# Fitting a minibinder to a plasmid activator protein

The starting design is a 64-residue minibinder with three helices, two of which lie against the strands and neighbouring loops of its target, the plasmid replication, integration and excision activator from Micromonosporaceae.

Target sequence: MGRLLLDTSKVSYEVAVNPVPKLDQSGQQKFDRETKQPMWAVQLYALSEGSAEVINVTVVSPVMPAVAVRQPVVPMDLEALPWVNDRDGKVRSGVAFRASALTAMETAGV

Starting design: DIYTEKEVENIAENAVDFLTKLVKSGKITIDQAIGLLELVLDNIDHKDHDKYFKKYAKILLKYN

Backbone model:
Amino acid sequence: MGRLLLDTSKVSYEVAVNPVPKLDQSGQQKFDRETKQPMWAVQLYALSEGSAEVINVTVVSPVMPAVAVRQPVVPMDLEALPWVNDRDGKVRSGVAFRASALTAMETAGV
Amino acid sequence: DIYTEKEVENIAENAVDFLTKLVKSGKITIDQAIGLLELVLDNIDHKDHDKYFKKYAKILLKYN
């Protein structure tokens, strides 16, 4: 399954857990092979008409996204990467998410 | 496990506050809120995530 570019215009996103460096098994920050940029892990609520999800977004960016818990955001260049894993006859599947940035939105009433 | 207990509790408290607002405004159901709370806590991969989920799920149910 290929990478799917997502339309974010009809989904509201909010930071559920503060950004952290995405770490490898040795505890060092991972870097994207193609861009050579560091990877950051961010959990977002994704809310749309009739749907509510939590997604883990890998942000590939030279700096940590300047956002925090409860900040409304727009993920830039958001992609969905569906995956399937078959190990010992046990099939597992899911969706990975990537973005090039998180743009902070103003909260209501400021 | 890189999160302290204080950090996990803070994450869970923020989640309950946000999810309660969504339930009360009719944007999600209480069952969806419970599921979202579980996902948030499971994704931080703390050794005691079941303890925190059970504690804060009760709080969600109490208020919604």

On the binder's first helix, F18 rests against the target's E14, Y45, L47 and R70, while I11, N14 and L22 meet target V17, V69 and L47, respectively. Binder D17 forms a salt bridge with target R70, and binder K21 lies near that same arginine. On the second helix, L36, L39 and V40 gather around target V54, N43 hydrogen-bonds to target Q43 and N56, and I44 touches target V17.

All structures and binding outcomes here are computed by a model, with nothing measured at the bench. Each trial is compared with the current lead, which at first is the starting design.

## 1. What does V40→Y do on the second helix?

Prediction: The change is expected to hurt binding badly. Binder V40 nestles against target Y45 and V54 and makes a backbone hydrogen bond to Q43. With tyrosine there, the model cannot place the binder reliably. The ring is probably too large for the space that valine fills.

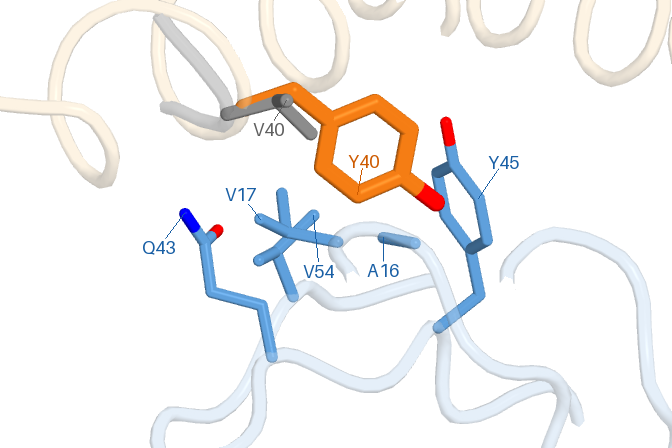
V40→Y overlaid on the lead's pose, with the old side chain in gray, the new one in orange and target A16, V17, Q43, Y45 and V54 in blue. Here and below, any dashes link polar atoms that lie close in one sampled model; a bond that most other predictions lack is treated as absent in the text.

## 2. How does D17→S affect binding?

Prediction: Predicted affinity stays about level, and the lead is unchanged. The aspartate's salt bridge to target R70 becomes a hydrogen bond from serine. A neutral polar partner seems to serve about as well as a charged one from this spot on the first helix.

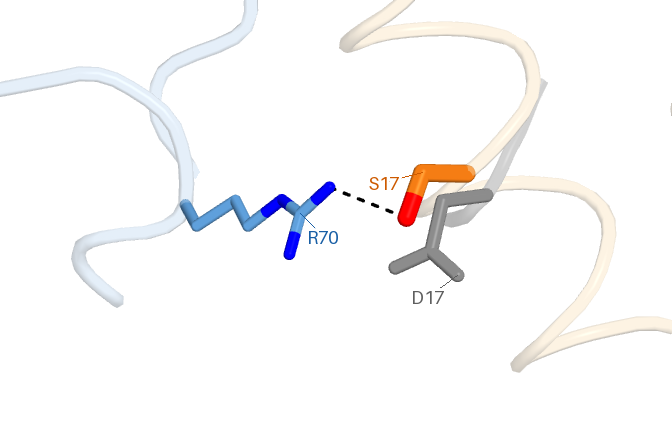
D17→S beside target R70.

## 3. What happens with F18→G?

Prediction: By the model, this variant is far less likely to bind. Glycine removes the ring that lies against target E14, Y45, L47 and R70, and no dependable pose emerges. Lost packing is one likely cause, and glycine's flexibility may also unsettle the first helix.

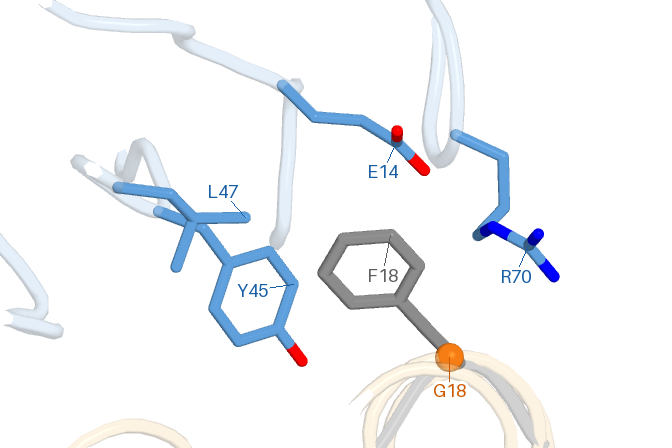
F18→G overlaid on the lead's pose, with target E14, Y45, L47 and R70.

## 4. How does A15→I fare?

Prediction: Predicted affinity decreases sharply. Binder A15, on the first helix, only grazes target Y45. A larger hydrophobic residue could in principle extend that contact, but isoleucine leaves the binder's placement uncertain. A light contact does not necessarily mean there is room to spare.

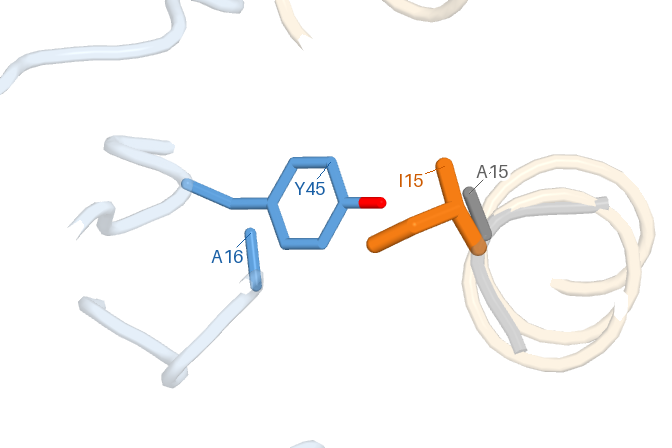
A15→I overlaid on the lead's pose, with target A16 and Y45.

## 5. What about A15→L?

Prediction: Leucine is also expected to hurt a great deal. It suits helices better than isoleucine does, yet the model again finds no convincing arrangement. That points to bulk beside target Y45 as the likelier problem.

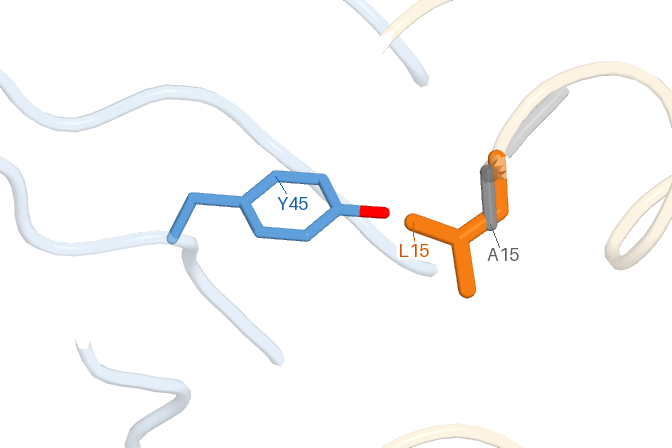
A15→L overlaid on the lead's pose, next to target Y45.

## 6. What comes of N14→F/I44→L?

Prediction: The pair makes little difference to modelled binding and is not kept. Binder F14 retains the asparagine's contact with target V69 and also reaches Y45 and R70. Binder L44 meets target V17 as isoleucine does, and binder Y3 now joins it. The contacts do not explain why this extra packing brings no benefit.

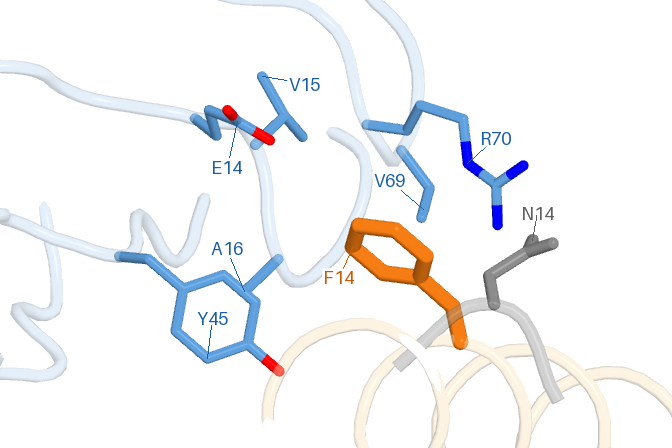
N14→F among target E14, V15, A16, Y45, V69 and R70.

## 7. How does N14→W/V40→L compare with the lead?

Prediction: These changes are predicted to diminish binding greatly. In the lead, N14 touches target V69 and V40 sits against target Y45 and V54, but the variant has no trustworthy pose. Crowding at position 40 would agree with trial 1, although the large tryptophan could also be responsible.

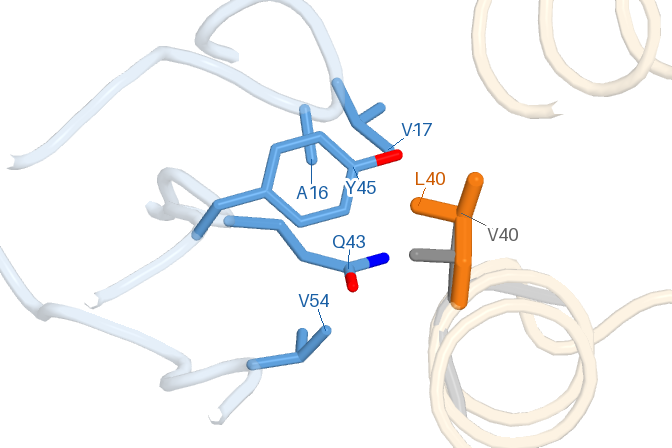
V40→L overlaid on the lead's pose, with target A16, V17, Q43, Y45 and V54.

## 8. What is the effect of L39→D/N43→E?

Prediction: Predicted affinity decreases. Binder L39 normally leans on target V54, while N43 hydrogen-bonds to target Q43 and N56. With two acids a helical turn apart, the model is unsure where the binder sits. Charge beside a valine may be costly, or the acids may repel each other; the trial cannot separate their effects.

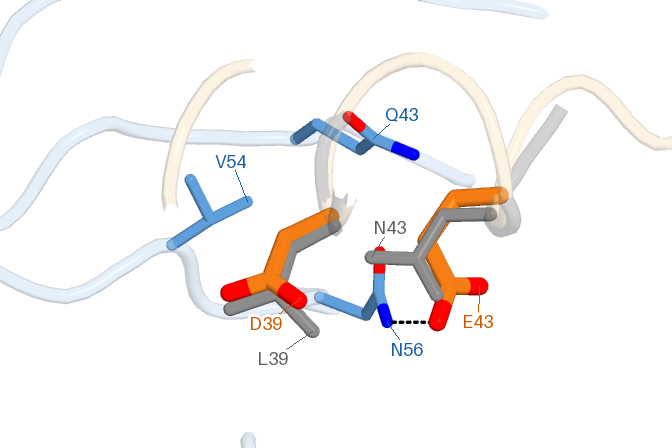
L39→D/N43→E with target Q43, V54 and N56.

## 9. What does L39→A do?

Prediction: Alanine is expected to help, and this variant becomes the current lead. Binder A39 still touches target V54, while binder N43 stops packing against target N56. The contacts offer no clear reason for the gain. Perhaps a small, helix-friendly residue covers the valine while letting the second helix settle more comfortably.

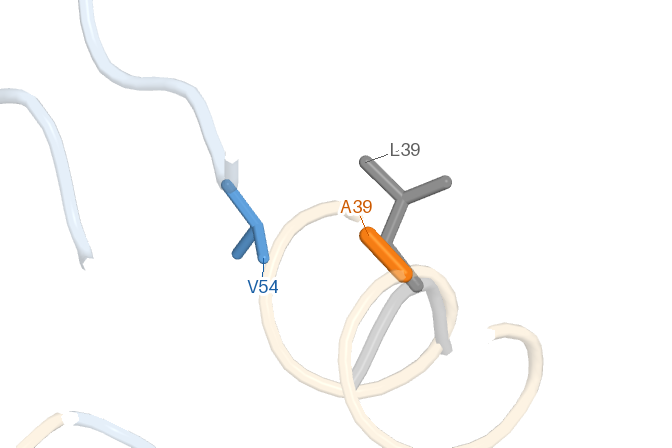
L39→A beside target V54.

## 10. How does F18→R fare?

Prediction: Predicted affinity increases, so R18 joins A39 in the current lead. Arginine gives up the ring's contact with target Y45 but still lies along E14 and R70, and it adds a salt bridge to E14. Elsewhere, binder I2 and Q32 pick up target L23 and A52, while binder N14 leaves target V69 and D17 loses its bridge to R70.

Read alongside the glycine trial, this suggests that position 18 needs a substantial side chain. Pairing with E14 may outweigh the cost of bringing a positive charge near R70.

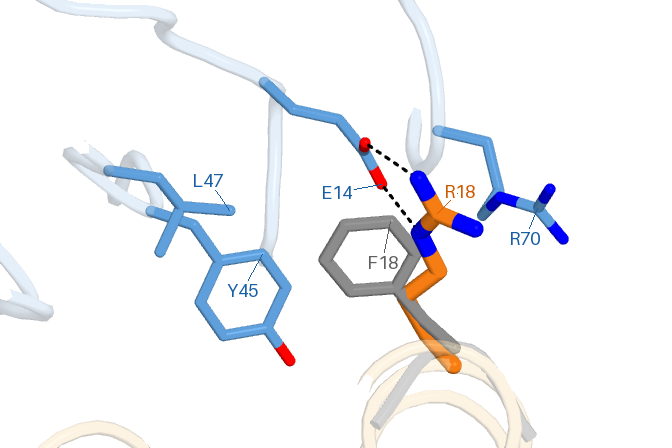
F18→R with target E14, Y45, L47 and R70.

## 11. What follows from Q32→N/V40→S?

Prediction: The design is less likely to bind, by the model. Binder N32 keeps the contact with target A52. S40 retains the backbone hydrogen bond to target Q43 and bonds to it through its side chain too, but no longer packs against Y45 and V54. Binder N43 meanwhile shifts from target Q43 to N56. Losing valine's hydrophobic fit is a plausible cause, though neither change is tested alone.

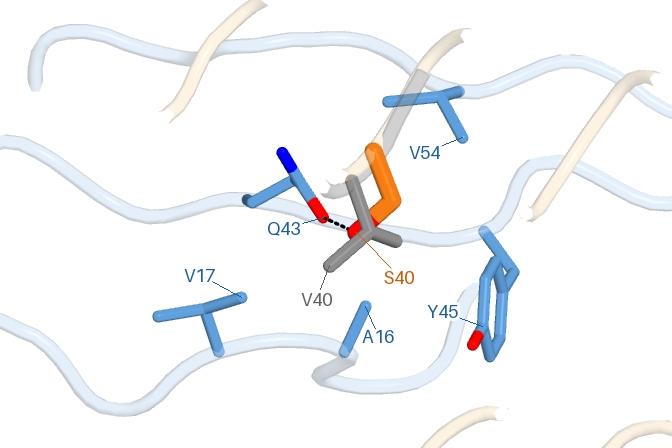
V40→S with target A16, V17, Q43, Y45 and V54.

## 12. What does Y3→V do near the binder's N-terminus?

Prediction: The change is predicted to diminish binding. From the binder's opening loop, Y3 rests on target V20. The shorter valine makes no lasting contact, and binder I2 also loses its hold on target L23. The tyrosine may anchor this end of the chain against the target's loop.

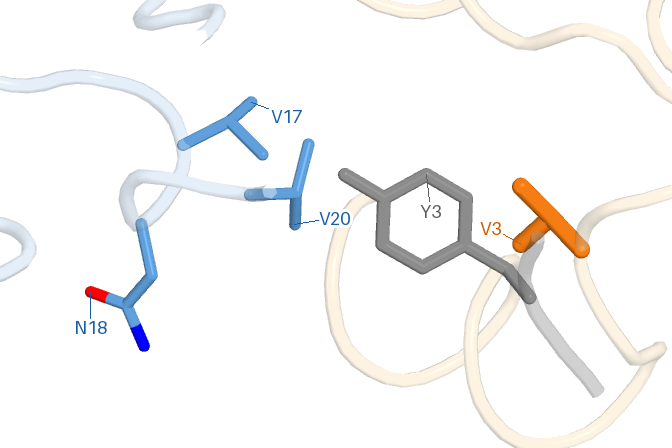
Y3→V near target V17, N18 and V20.

## 13. How does L19→E affect the interface?

Prediction: Predicted affinity decreases steeply. Like the leucine it replaces on the first helix, E19 lies against target Y45, and it even adds a hydrogen bond. Binder N14 and R18 gain contact with target V69 and Y45, but binder Q32 loses A52 and V40 loses Y45. The new bond probably cannot repay the cost of burying a charge in a hydrophobic patch.

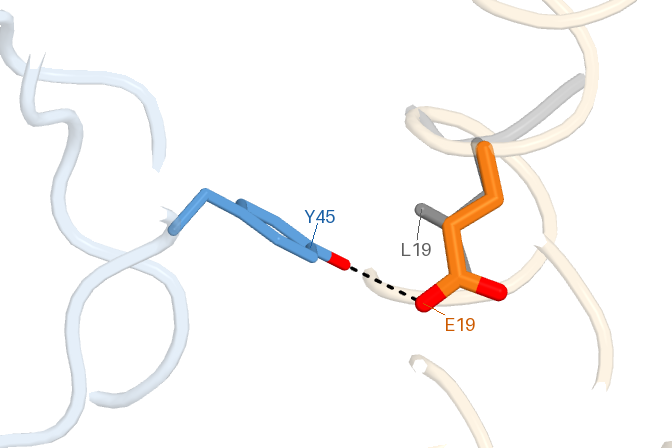
L19→E beside target Y45.

## 14. What happens with I28→R?

Prediction: Arginine here is expected to hurt severely. Binder I28, in the loop between the first two helices, only brushes target L47 and A52, yet the variant has no reliable placement. A long, charged side chain may suit those nonpolar neighbours poorly, or the isoleucine may support the binder's own fold.

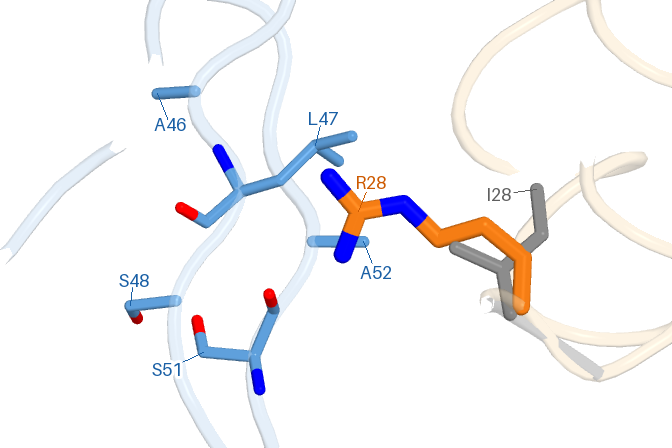
I28→R overlaid on the lead's pose, with target A46, L47, S48, S51 and A52.

## 15. What does L60→F do on the third helix?

Prediction: The model makes this variant less likely to bind. Neither leucine nor phenylalanine is in consistent contact with the target, so the interface does not explain the result. The ring might disturb how the binder's helices fit together.

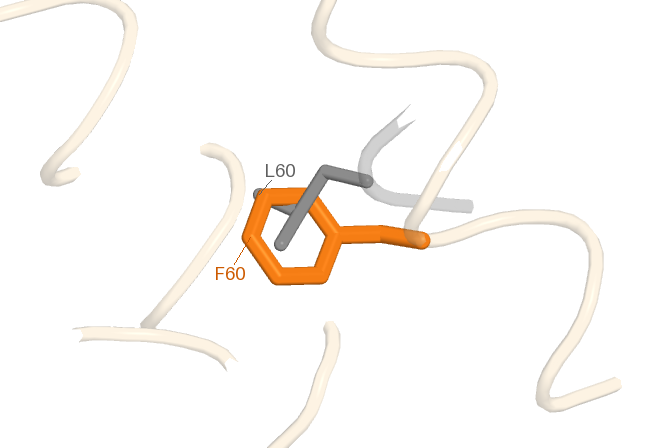
L60→F, with no target residue close enough to be drawn.

## 16. How does D1→S/K21→E compare with the lead?

Prediction: The pair is predicted to boost binding, and both changes enter the current lead. Binder K21 holds a positive charge close to target R70, whereas E21 forms a salt bridge with it. Binder position 1 has no persistent target contact before or after. Turning repulsion into attraction is the natural explanation, but without separate variants the gain belongs to the pair.

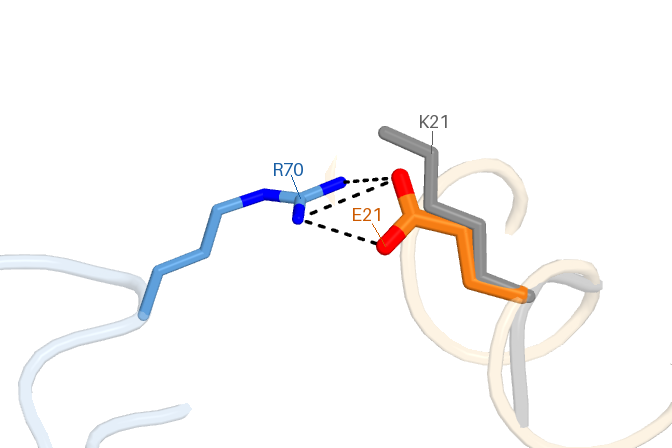
K21→E beside target R70.

## 17. What is the effect of A15→R?

Prediction: Predicted affinity decreases by a wide margin, and the lead stands. Where alanine just skims target Y45, arginine hydrogen-bonds to the backbone of target A16 and touches V69. Binder I28 and N43 gain contacts with target L47 and N56, but binder I11, R18 and L22 lose their packing against target V17, E14 and L47. As with isoleucine and leucine, the extra bulk probably keeps the first helix from seating properly.

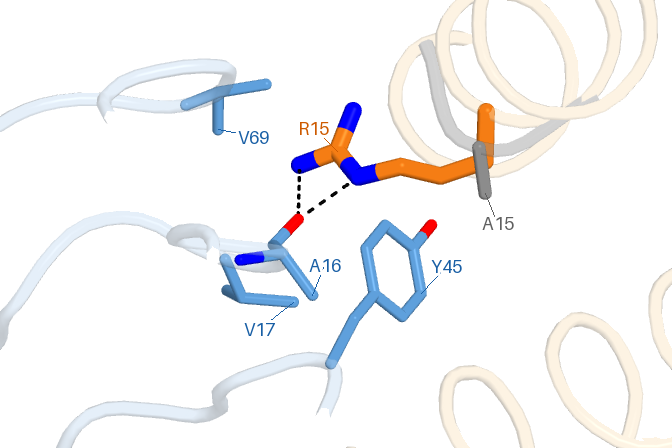
A15→R with target A16, V17, Y45 and V69.

## The best design overall

The top-ranked variant comes from trial 16 and carries D1→S/F18→R/K21→E/L39→A. By the model, it is far more likely to bind than the starting design, and its interface is predicted with confidence.

Final design: SIYTEKEVENIAENAVDRLTELVKSGKITIDQAIGLLEAVLDNIDHKDHDKYFKKYAKILLKYN

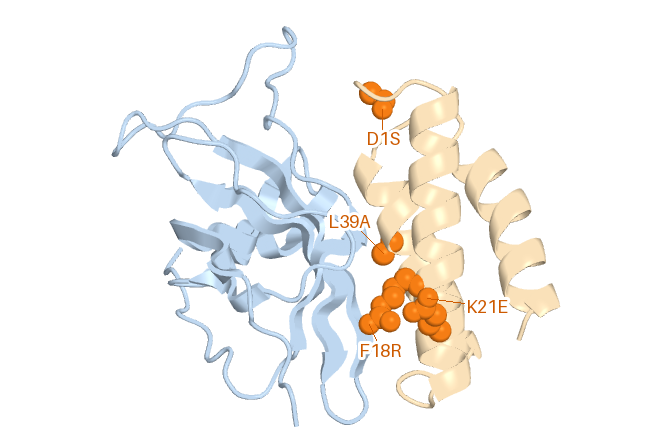
The whole final complex, with the target in pale blue, the binder in pale orange and the side chains that differ from the start as orange spheres.

## What this target wants from a binder

The predictions favor a closely fitted hydrophobic centre over target Y45, L47 and V54, supplied by binder L19, L22, L36, A39 and V40. Size matters here: alanine is preferred to leucine at 39 and to every larger residue tried at 15, and each variant that replaces valine at 40 ranks lower.

Around that centre, they favor complementary polar groups: a long, positive side chain at binder position 18 for target E14, and probably an acid at 21 for target R70. Binder N43 offers an amide to target Q43. Farther out, binder I11 covers target V17, while I2 and the aromatic Y3 rest on the target loop containing V20 and L23.

The model's results argue against bulk at binder positions 15 and 40, glycine at 18, glutamate at 19, arginine at 28, valine at 3 and phenylalanine at 60. Extra contacts alone do not raise predicted affinity, so weigh each new one against the packing it displaces.